Mutating a minibinder against RNA 3'-terminal-phosphate cyclase

The surface covered by this binder combined an exposed strand near the target's N-terminus with a largely hydrophobic patch of neighbouring helices. The target was the ATP-dependent RNA 3'-terminal-phosphate cyclase from Cyanophyceae, and the binder had 65 residues and three helices.

Target sequence: MSGVRKLAGINLVERGDLQQVRGLAIATELPAHIPQRMASRAENLLTEAGLKHAIKPVREKGVAPGTGLFLTAEYENNLAGFSALGRLGLPAEKVAQMACEELLKFHQTGAAVDEHLADQLLLPAALALDQSEYHVAEVSTHLTTNAWVIEQFGLARVTADEREKLVTVKPLISCPFEH

Starting binder: GRFTINVNDGEELIEVLPQIIDYLIEEAEERGDEEAAEALRELKKDYESNYPKLAAVFEKNLEKN

A model of the two together, with the target as the first chain:
């Protein structure tokens, strides 16, 4: 069935209250205590910060040993994601600390859109029907570079206000894919 | 004419975005704009993560049927 829906403007200025932090503490080809330790450390850090959470330890089969903690801050109006990957010599607790620190740093900014989502939203917002507006933690070099690229193709006008931490995307009336 | 994307849900929009980025990379390379091409490659790589979060944003903002 062909698609019949179009993307409207994306408006993520107010994130709302944090509902909880959901997480997956994953280990491949490692003992079960590894993901359990990651989950326990993350839970302790989040509890110390006063944040509600649900972290699931998961043990998976894979081709090589590996670990990762993947956190999602579930706000009323958006999701923000944070992760850390393990490496040789890095304890499970340190992996958890790394992911939690990024989440807590973001949480303290009050922003609605995390660093990765800020970049990821530019192209869809440029192709949407209406103007988009979203509040970011930081106007990064990656964000401004990607905004510049979007404008070079005539897809949209992008404003990334460093003082207000606000990105505005105004789609243009053009079709760069037709000749 | 304005380019628009027609999809059934937010998951389908996520599937189409990397294809659009590949097209833009090819266009940048054809006109010799390696800076734009590299930025687009980095952006495409970033799309390989956070798909459930992105799908939720798209679904919330798609027009109702």
């Amino acid at each position: 069935m062909s698609g019949v829906r179009k993307l409207a403007g994306i408006n993520l200025v107010e994130r709302g209250d944090l509902q909880q932090v959901r997480g997956l503490a994953i280990a491949t080809e490692l003992p079960a205590h590894i993901p359990q330790r990651m989950a326990s450390r993350a839970e302790n850090l989040l509890t110390e910060a006063g944040l509600k959470h649900a972290i699931k330890p998961v043990r998976e089969k894979g081709v090589a040993p590996g670990t990762g903690l993947f956190l999602t801050a579930e706000y009323e109006n958006n999701l923000a994601g944070f992760s850390a990957l393990g490496r040789l010599g890095l304890p499970a607790e340190k992996v958890a600390q790394m992911a939690c620190e990024e989440l807590l740093k973001f949480h303290q900014t009050g922003a609605a859109v995390d660093e990765h989502l800020a970049d990821q939203l530019l192209l869809p917002a440029a192709l949407a029907l209406d103007q988009s507006e979203y509040h970011v933690a930081e106007v990064s070099t990656h964000l401004t570079t990607n905004a510049w690229v979007i404008e070079q193709f005539g897809l949209a006008r992008v404003t990334a206000d460093e003082r207000e931490k606000l990105v505005t995307v105004k789609p243009l009336i053009s079709c760069p894919f037709e000749h | 004419g304005r380019f628009t994307i027609n999809v059934n849900d937010g998951e389908e929009l996520i599937e189409v975005l990397p294809q659009i980025i590949d097209y833009l990379i090819e266009e940048a390379e054809e006109r010799g704009d390696e800076e734009a091409a590299e930025a687009l490659r980095e952006l495409k790589k970033d799309y390989e993560s956070n798909y459930p979060k992105l799908a939720a944003v798209f679904e919330k903002n798609l027009e109702k049927n």

The binder's N-terminal loop and short C-terminal strand made backbone hydrogen bonds to target Arg5, Lys6 and Ala8, while its helices covered target Gln120, Leu123, Pro124, Leu127 and Phe153. All structures were modelled, so every effect on binding is a prediction rather than a measurement. Each mutant was made from and compared with the best design so far, the incumbent. Residues belong to the binder unless marked as the target's.

1. According to the model, valine in place of Asn6, tyrosine in place of Leu13 and lysine in place of Leu54 greatly decreased binding. The original residues had rested against target Lys6, Leu7 and Gln120, respectively. The mutant could not be placed reliably, so crowding by the tyrosine or burial of the lysine's charge remained guesses.

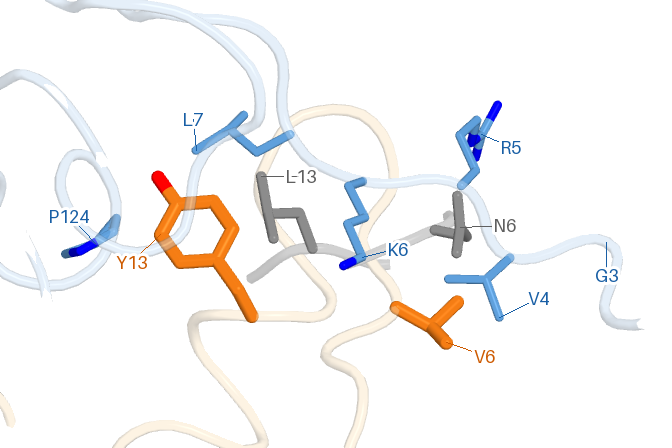
Valine in place of Asn6 and tyrosine in place of Leu13 near target Lys6 and Leu7, with old side chains gray, new ones orange and target residues blue. Throughout, dashed lines are the polar contacts of just the one model drawn; the text counts only contacts that most of the models share.

2. Introducing proline in place of Arg2 and tyrosine in place of Phe3 left predicted affinity about unchanged. Arg2 had hydrogen-bonded to the backbone of target Ala128, and Phe3 had lain against target Leu127, Cys175 and Phe177. Both replacements only grazed target Leu127, and the contacts did not explain why this cost so little. The incumbent stayed.

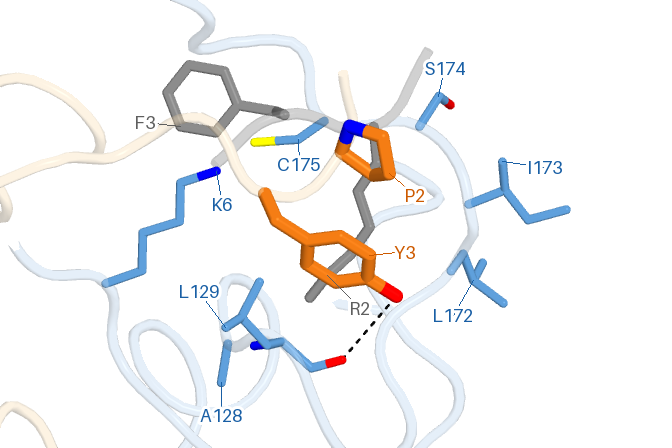
Proline in place of Arg2 and tyrosine in place of Phe3 near target Ala128 and Cys175, with the old binder overlaid on the new pose.

3. With tyrosine in place of both Glu27 and Phe58, and aspartate in place of Glu63, the predicted interface became much weaker. Glu27 had touched target Phe153, Phe58 had covered target Pro124, and Glu63 had paired with the backbone of target Lys6. No dependable binding arrangement emerged. An added hydroxyl may suit the nonpolar site at position 58 poorly, but that mutation was not isolated.

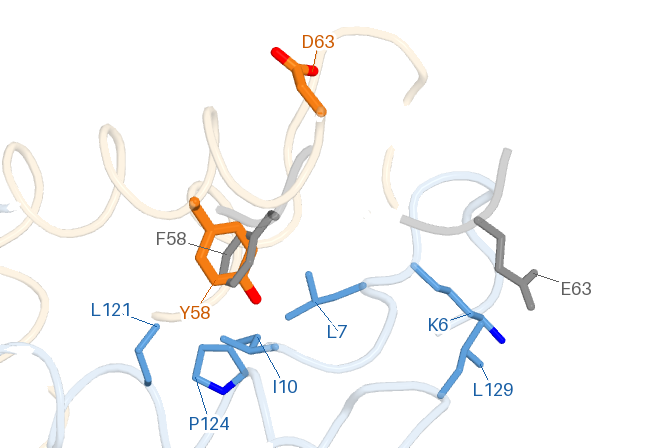
Tyrosine in place of Phe58 and aspartate in place of Glu63, with target Pro124 and Lys6.

4. In the model, glutamate in place of Arg2 and methionine in place of Lys53 decreased binding. Glu2 only brushed target Ile173. In the third helix, Met53 still lay against target Leu79 and Ala80 but could not replace lysine's salt bridge to target Asp114. Since Arg2 had seemed dispensable, the new negative charge was one possible cause, though either mutation could have contributed.

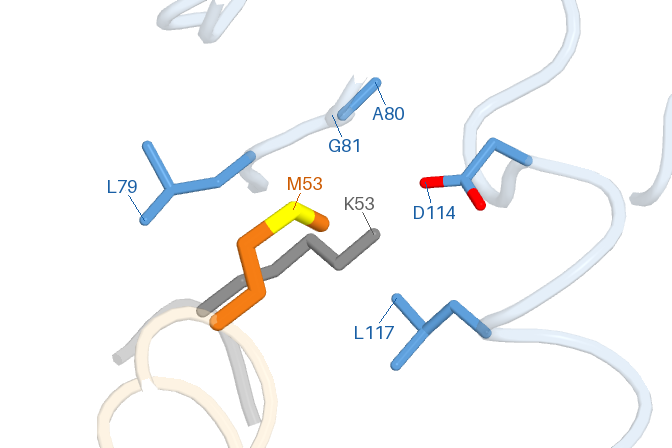
Methionine in place of Lys53, with target Leu79, Ala80 and Asp114.

5. Introducing proline in place of Arg2 and lysine in place of Glu35 increased predicted affinity. Pro2 gave up arginine's contacts and hardly met the target. In the second helix, Glu35 had lacked a steady partner, whereas Lys35 lay against target Trp148, plausibly because a long, positive side chain suits an aromatic ring. Arg31 also gained a hydrogen bond to the backbone of target Gln152. Both mutations entered the incumbent.

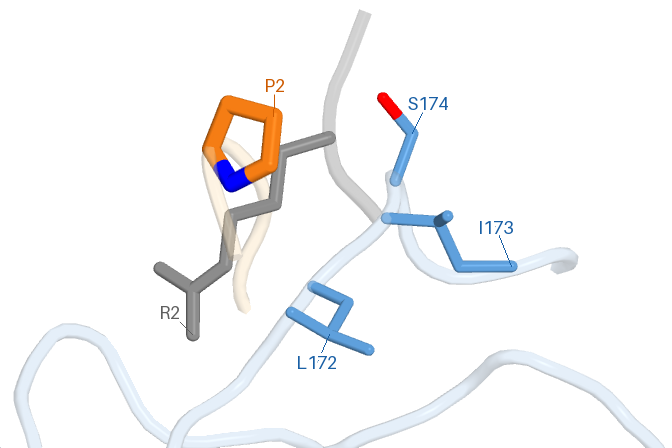
Proline in place of Arg2 near target Ile173 and Ser174, with the old binder overlaid on the new pose.

6. With leucine in place of Ile5 and isoleucine in place of Leu17, the predicted interface became neither stronger nor weaker. Position 5 kept target Leu127. Position 17 kept target Pro124 but lost target Leu123, which Leu24 picked up. Hydrophobic coverage seemed preserved, and neither mutation was retained.

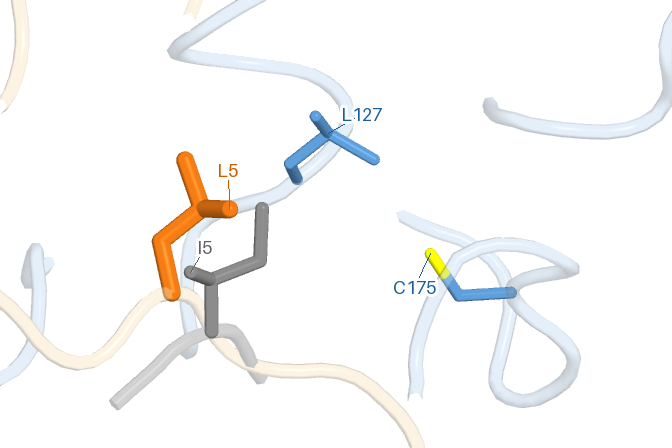
Leucine in place of Ile5, with target Leu127 and Cys175.

7. According to the model, aspartate in place of Thr4, leucine in place of Asp46 and histidine in place of Asn61 increased binding. Asp4 turned a simple contact with target Lys6 into a salt bridge. Leu46 packed against target Asp119, where two negative charges had previously sat close together. His61 kept the backbone bond to target Ala8, reached target Leu12 and hydrogen-bonded to the backbone of target Asn11. Any of these could have helped, and all three joined the incumbent.

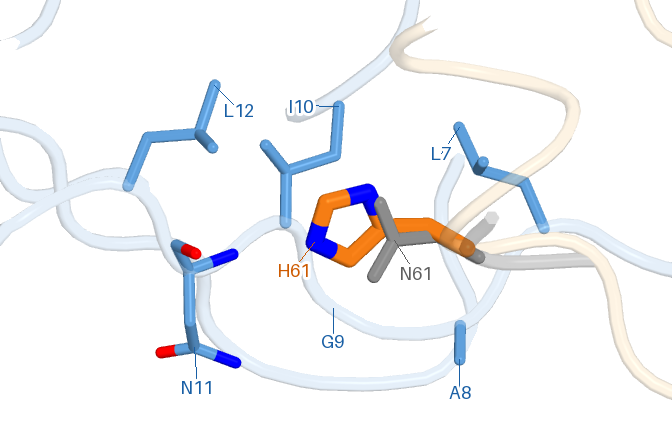
Histidine in place of Asn61, with target Ala8, Ile10, Asn11 and Leu12.

8. Introducing tyrosine in place of Asn6, valine in place of Glu63 and proline in place of Lys64 left predicted affinity essentially unchanged. Tyr6 still met target Val4 and Lys6, and position 64 stayed peripheral. Val63 preserved the backbone pairing with target Lys6, which probably did not require glutamate. None was adopted.

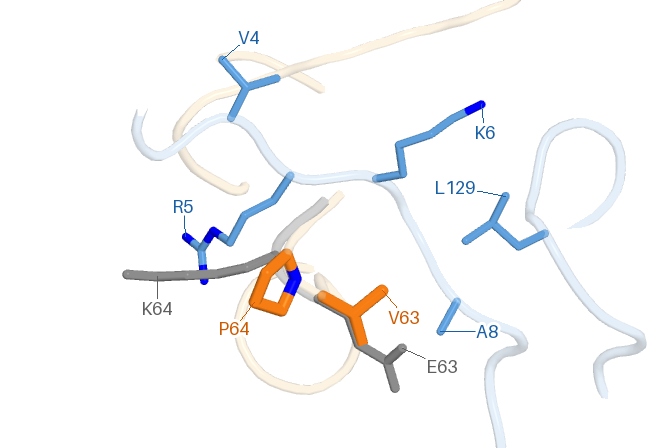
Valine in place of Glu63 and proline in place of Lys64, with target Arg5, Lys6 and Ala8.

9. With serine in place of Asn8 and glutamine in place of Asn65, the modelled interface remained about as strong. Ser8 kept the hydrogen bond to target Arg5, made through the binder's backbone. Gln65 still touched target Lys6 but lost the backbone bond to target Val4, apparently at little cost. The incumbent stood.

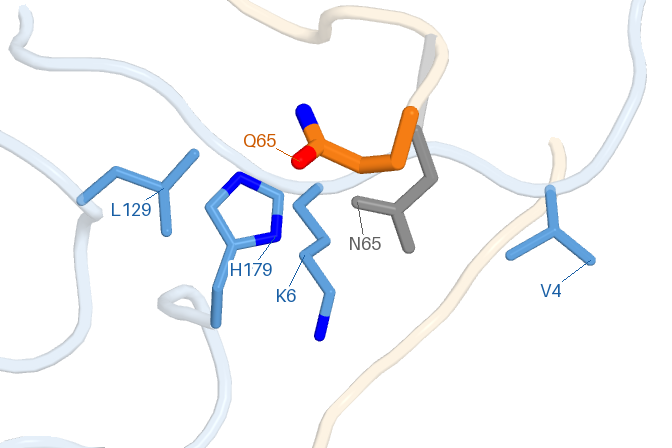
Glutamine in place of Asn65, with target Val4 and Lys6.

10. In the model, valine in place of Ile5 and asparagine in place of both Leu13 and Arg31 decreased binding. The shorter Val5 and Asn31 no longer reached target Leu127 and Phe153, respectively. Asn13 traded packing against target Leu7 for a hydrogen bond to the backbone of target Arg5, and Asp4 lost its salt bridge. New polar contacts apparently did not make up for these losses.

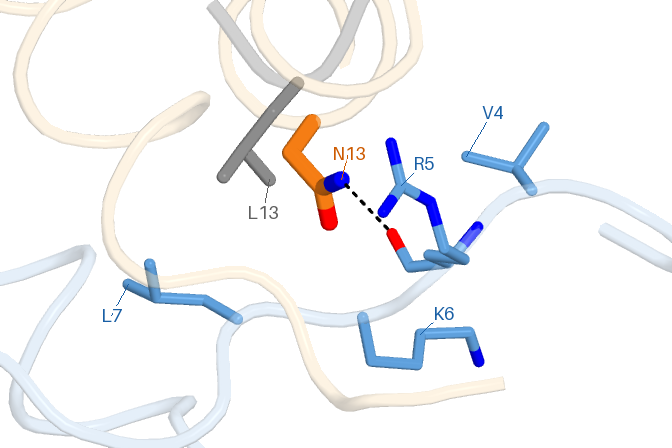
Asparagine in place of Leu13, with target Arg5 and Leu7.

11. Introducing glutamate in place of Ile5 and isoleucine in place of both Tyr23 and Leu40 sharply decreased predicted affinity. Position 5 lost target Leu127, position 23 lost target Phe177, and position 40 kept target Val149 but lost target Phe153. Phe3 also left target Leu127, and Asp4's salt bridge broke. Thinning several hydrophobic contacts at once was a likely cause.

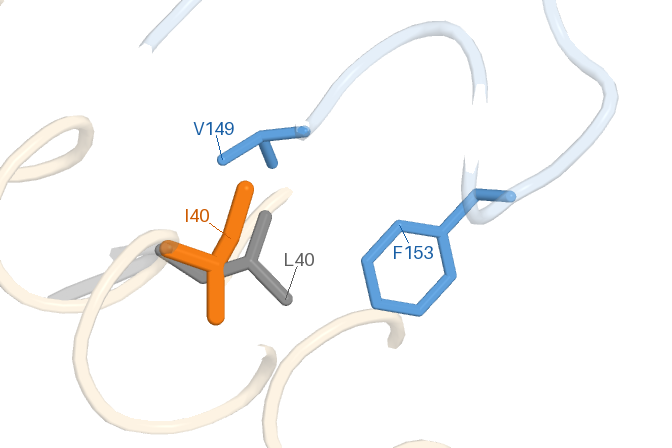
Isoleucine in place of Leu40, with target Val149 and Phe153.

12. With leucine in place of Lys53 and valine in place of Glu63, the predicted interface grew neither stronger nor weaker. Leu53 stayed against target Leu79 and Ala80 without bridging to target Asp114, and Val63 kept its backbone pairing. That salt bridge thus looked dispensable, as did the packing by Val57, which also disappeared. The incumbent remained.

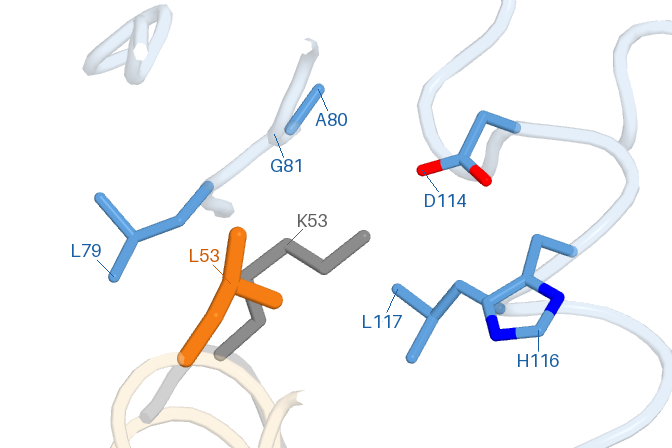
Leucine in place of Lys53, with target Leu79, Ala80 and Asp114.

13. According to the model, valine in place of Ile20 and lysine in place of Ala39 left binding largely unaffected. The smaller Val20 still reached target Leu127, while Lys39 kept target Val149 and added target Thr145. The extra contact brought no evident net gain, and neither mutation was kept.

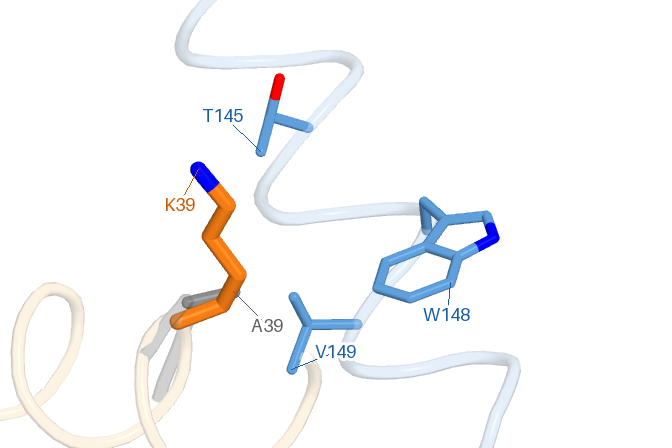
Lysine in place of Ala39, with target Thr145, Trp148 and Val149.

14. Introducing tryptophan in place of both Phe58 and Asn65 greatly decreased predicted affinity. Trp58 reached beyond target Pro124 to target Leu7, Ile10 and Leu121. Trp65 spread along target Arg5 through Ala8, exchanging a hydrogen bond with target Val4 for one with target Lys6. Asn6 and Val57 lost some packing. The bulky rings may have strained the fit, though the contacts alone did not explain so large a drop.

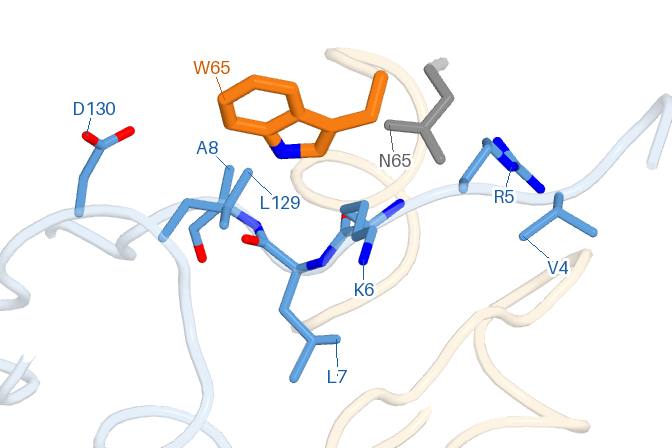
Tryptophan in place of Asn65, with target Val4 through Ala8.

15. With methionine in place of Leu13, glutamine in place of Leu43 and leucine in place of Asn65, the predicted interface stayed about as strong. Met13 still covered target Leu7, Gln43 still met target Asn146, and Leu65 retained the backbone bond to target Val4. Each seemed to do its predecessor's job, and the incumbent was unchanged.

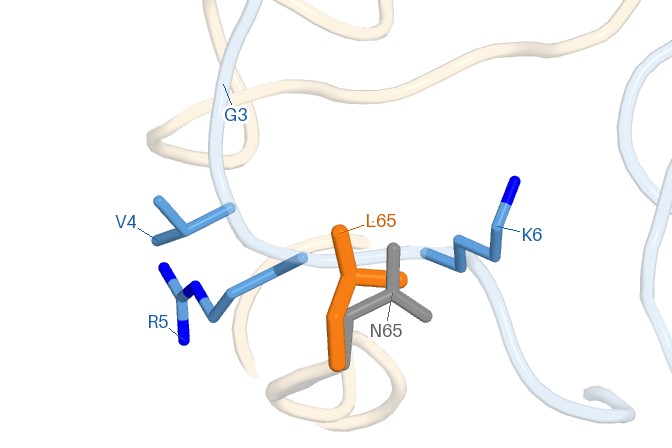
Leucine in place of Asn65, with target Val4 and Lys6.

The best design overall was mutant 7, predicted to bind far better than the start. It carried proline in place of Arg2, aspartate in place of Thr4, lysine in place of Glu35, leucine in place of Asp46 and histidine in place of Asn61.

Final binder: GPFDINVNDGEELIEVLPQIIDYLIEEAEERGDEKAAEALRELKKLYESNYPKLAAVFEKHLEKN

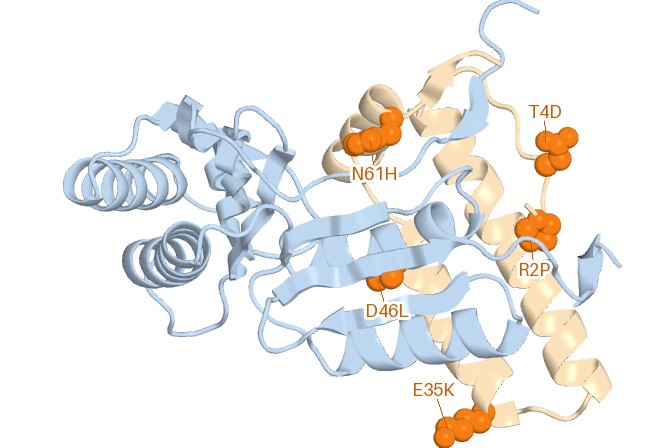
The final complex, with the target pale blue, the binder pale orange and side chains differing from the start as orange spheres.

The predictions favored a binder that kept the target's hydrophobic surface covered: Ile5 and Ile20 on target Leu127, Leu13 on target Leu7, Leu17 and Phe58 on target Pro124, Tyr23 on target Phe177, Leu40 on target Val149 and Phe153, and Leu54 on target Leu117. Backbone bonds from positions 7, 61 and 63 held the target's N-terminal segment. Around this core, the favored combinations put an acid at 4 beside target Lys6, lysine at 35 against target Trp148, a nonpolar residue at 46 beside target Asp119, and histidine at 61 near target Asn11.

Because mutations always came in groups, individual effects remained inferences. Similar nonpolar side chains were tolerated at 5, 13, 17 and 20 when they still reached the target. The predictions argued against combinations that shortened or charged position 5, made 13 polar, charged 54 or enlarged Phe58, even where new contacts appeared.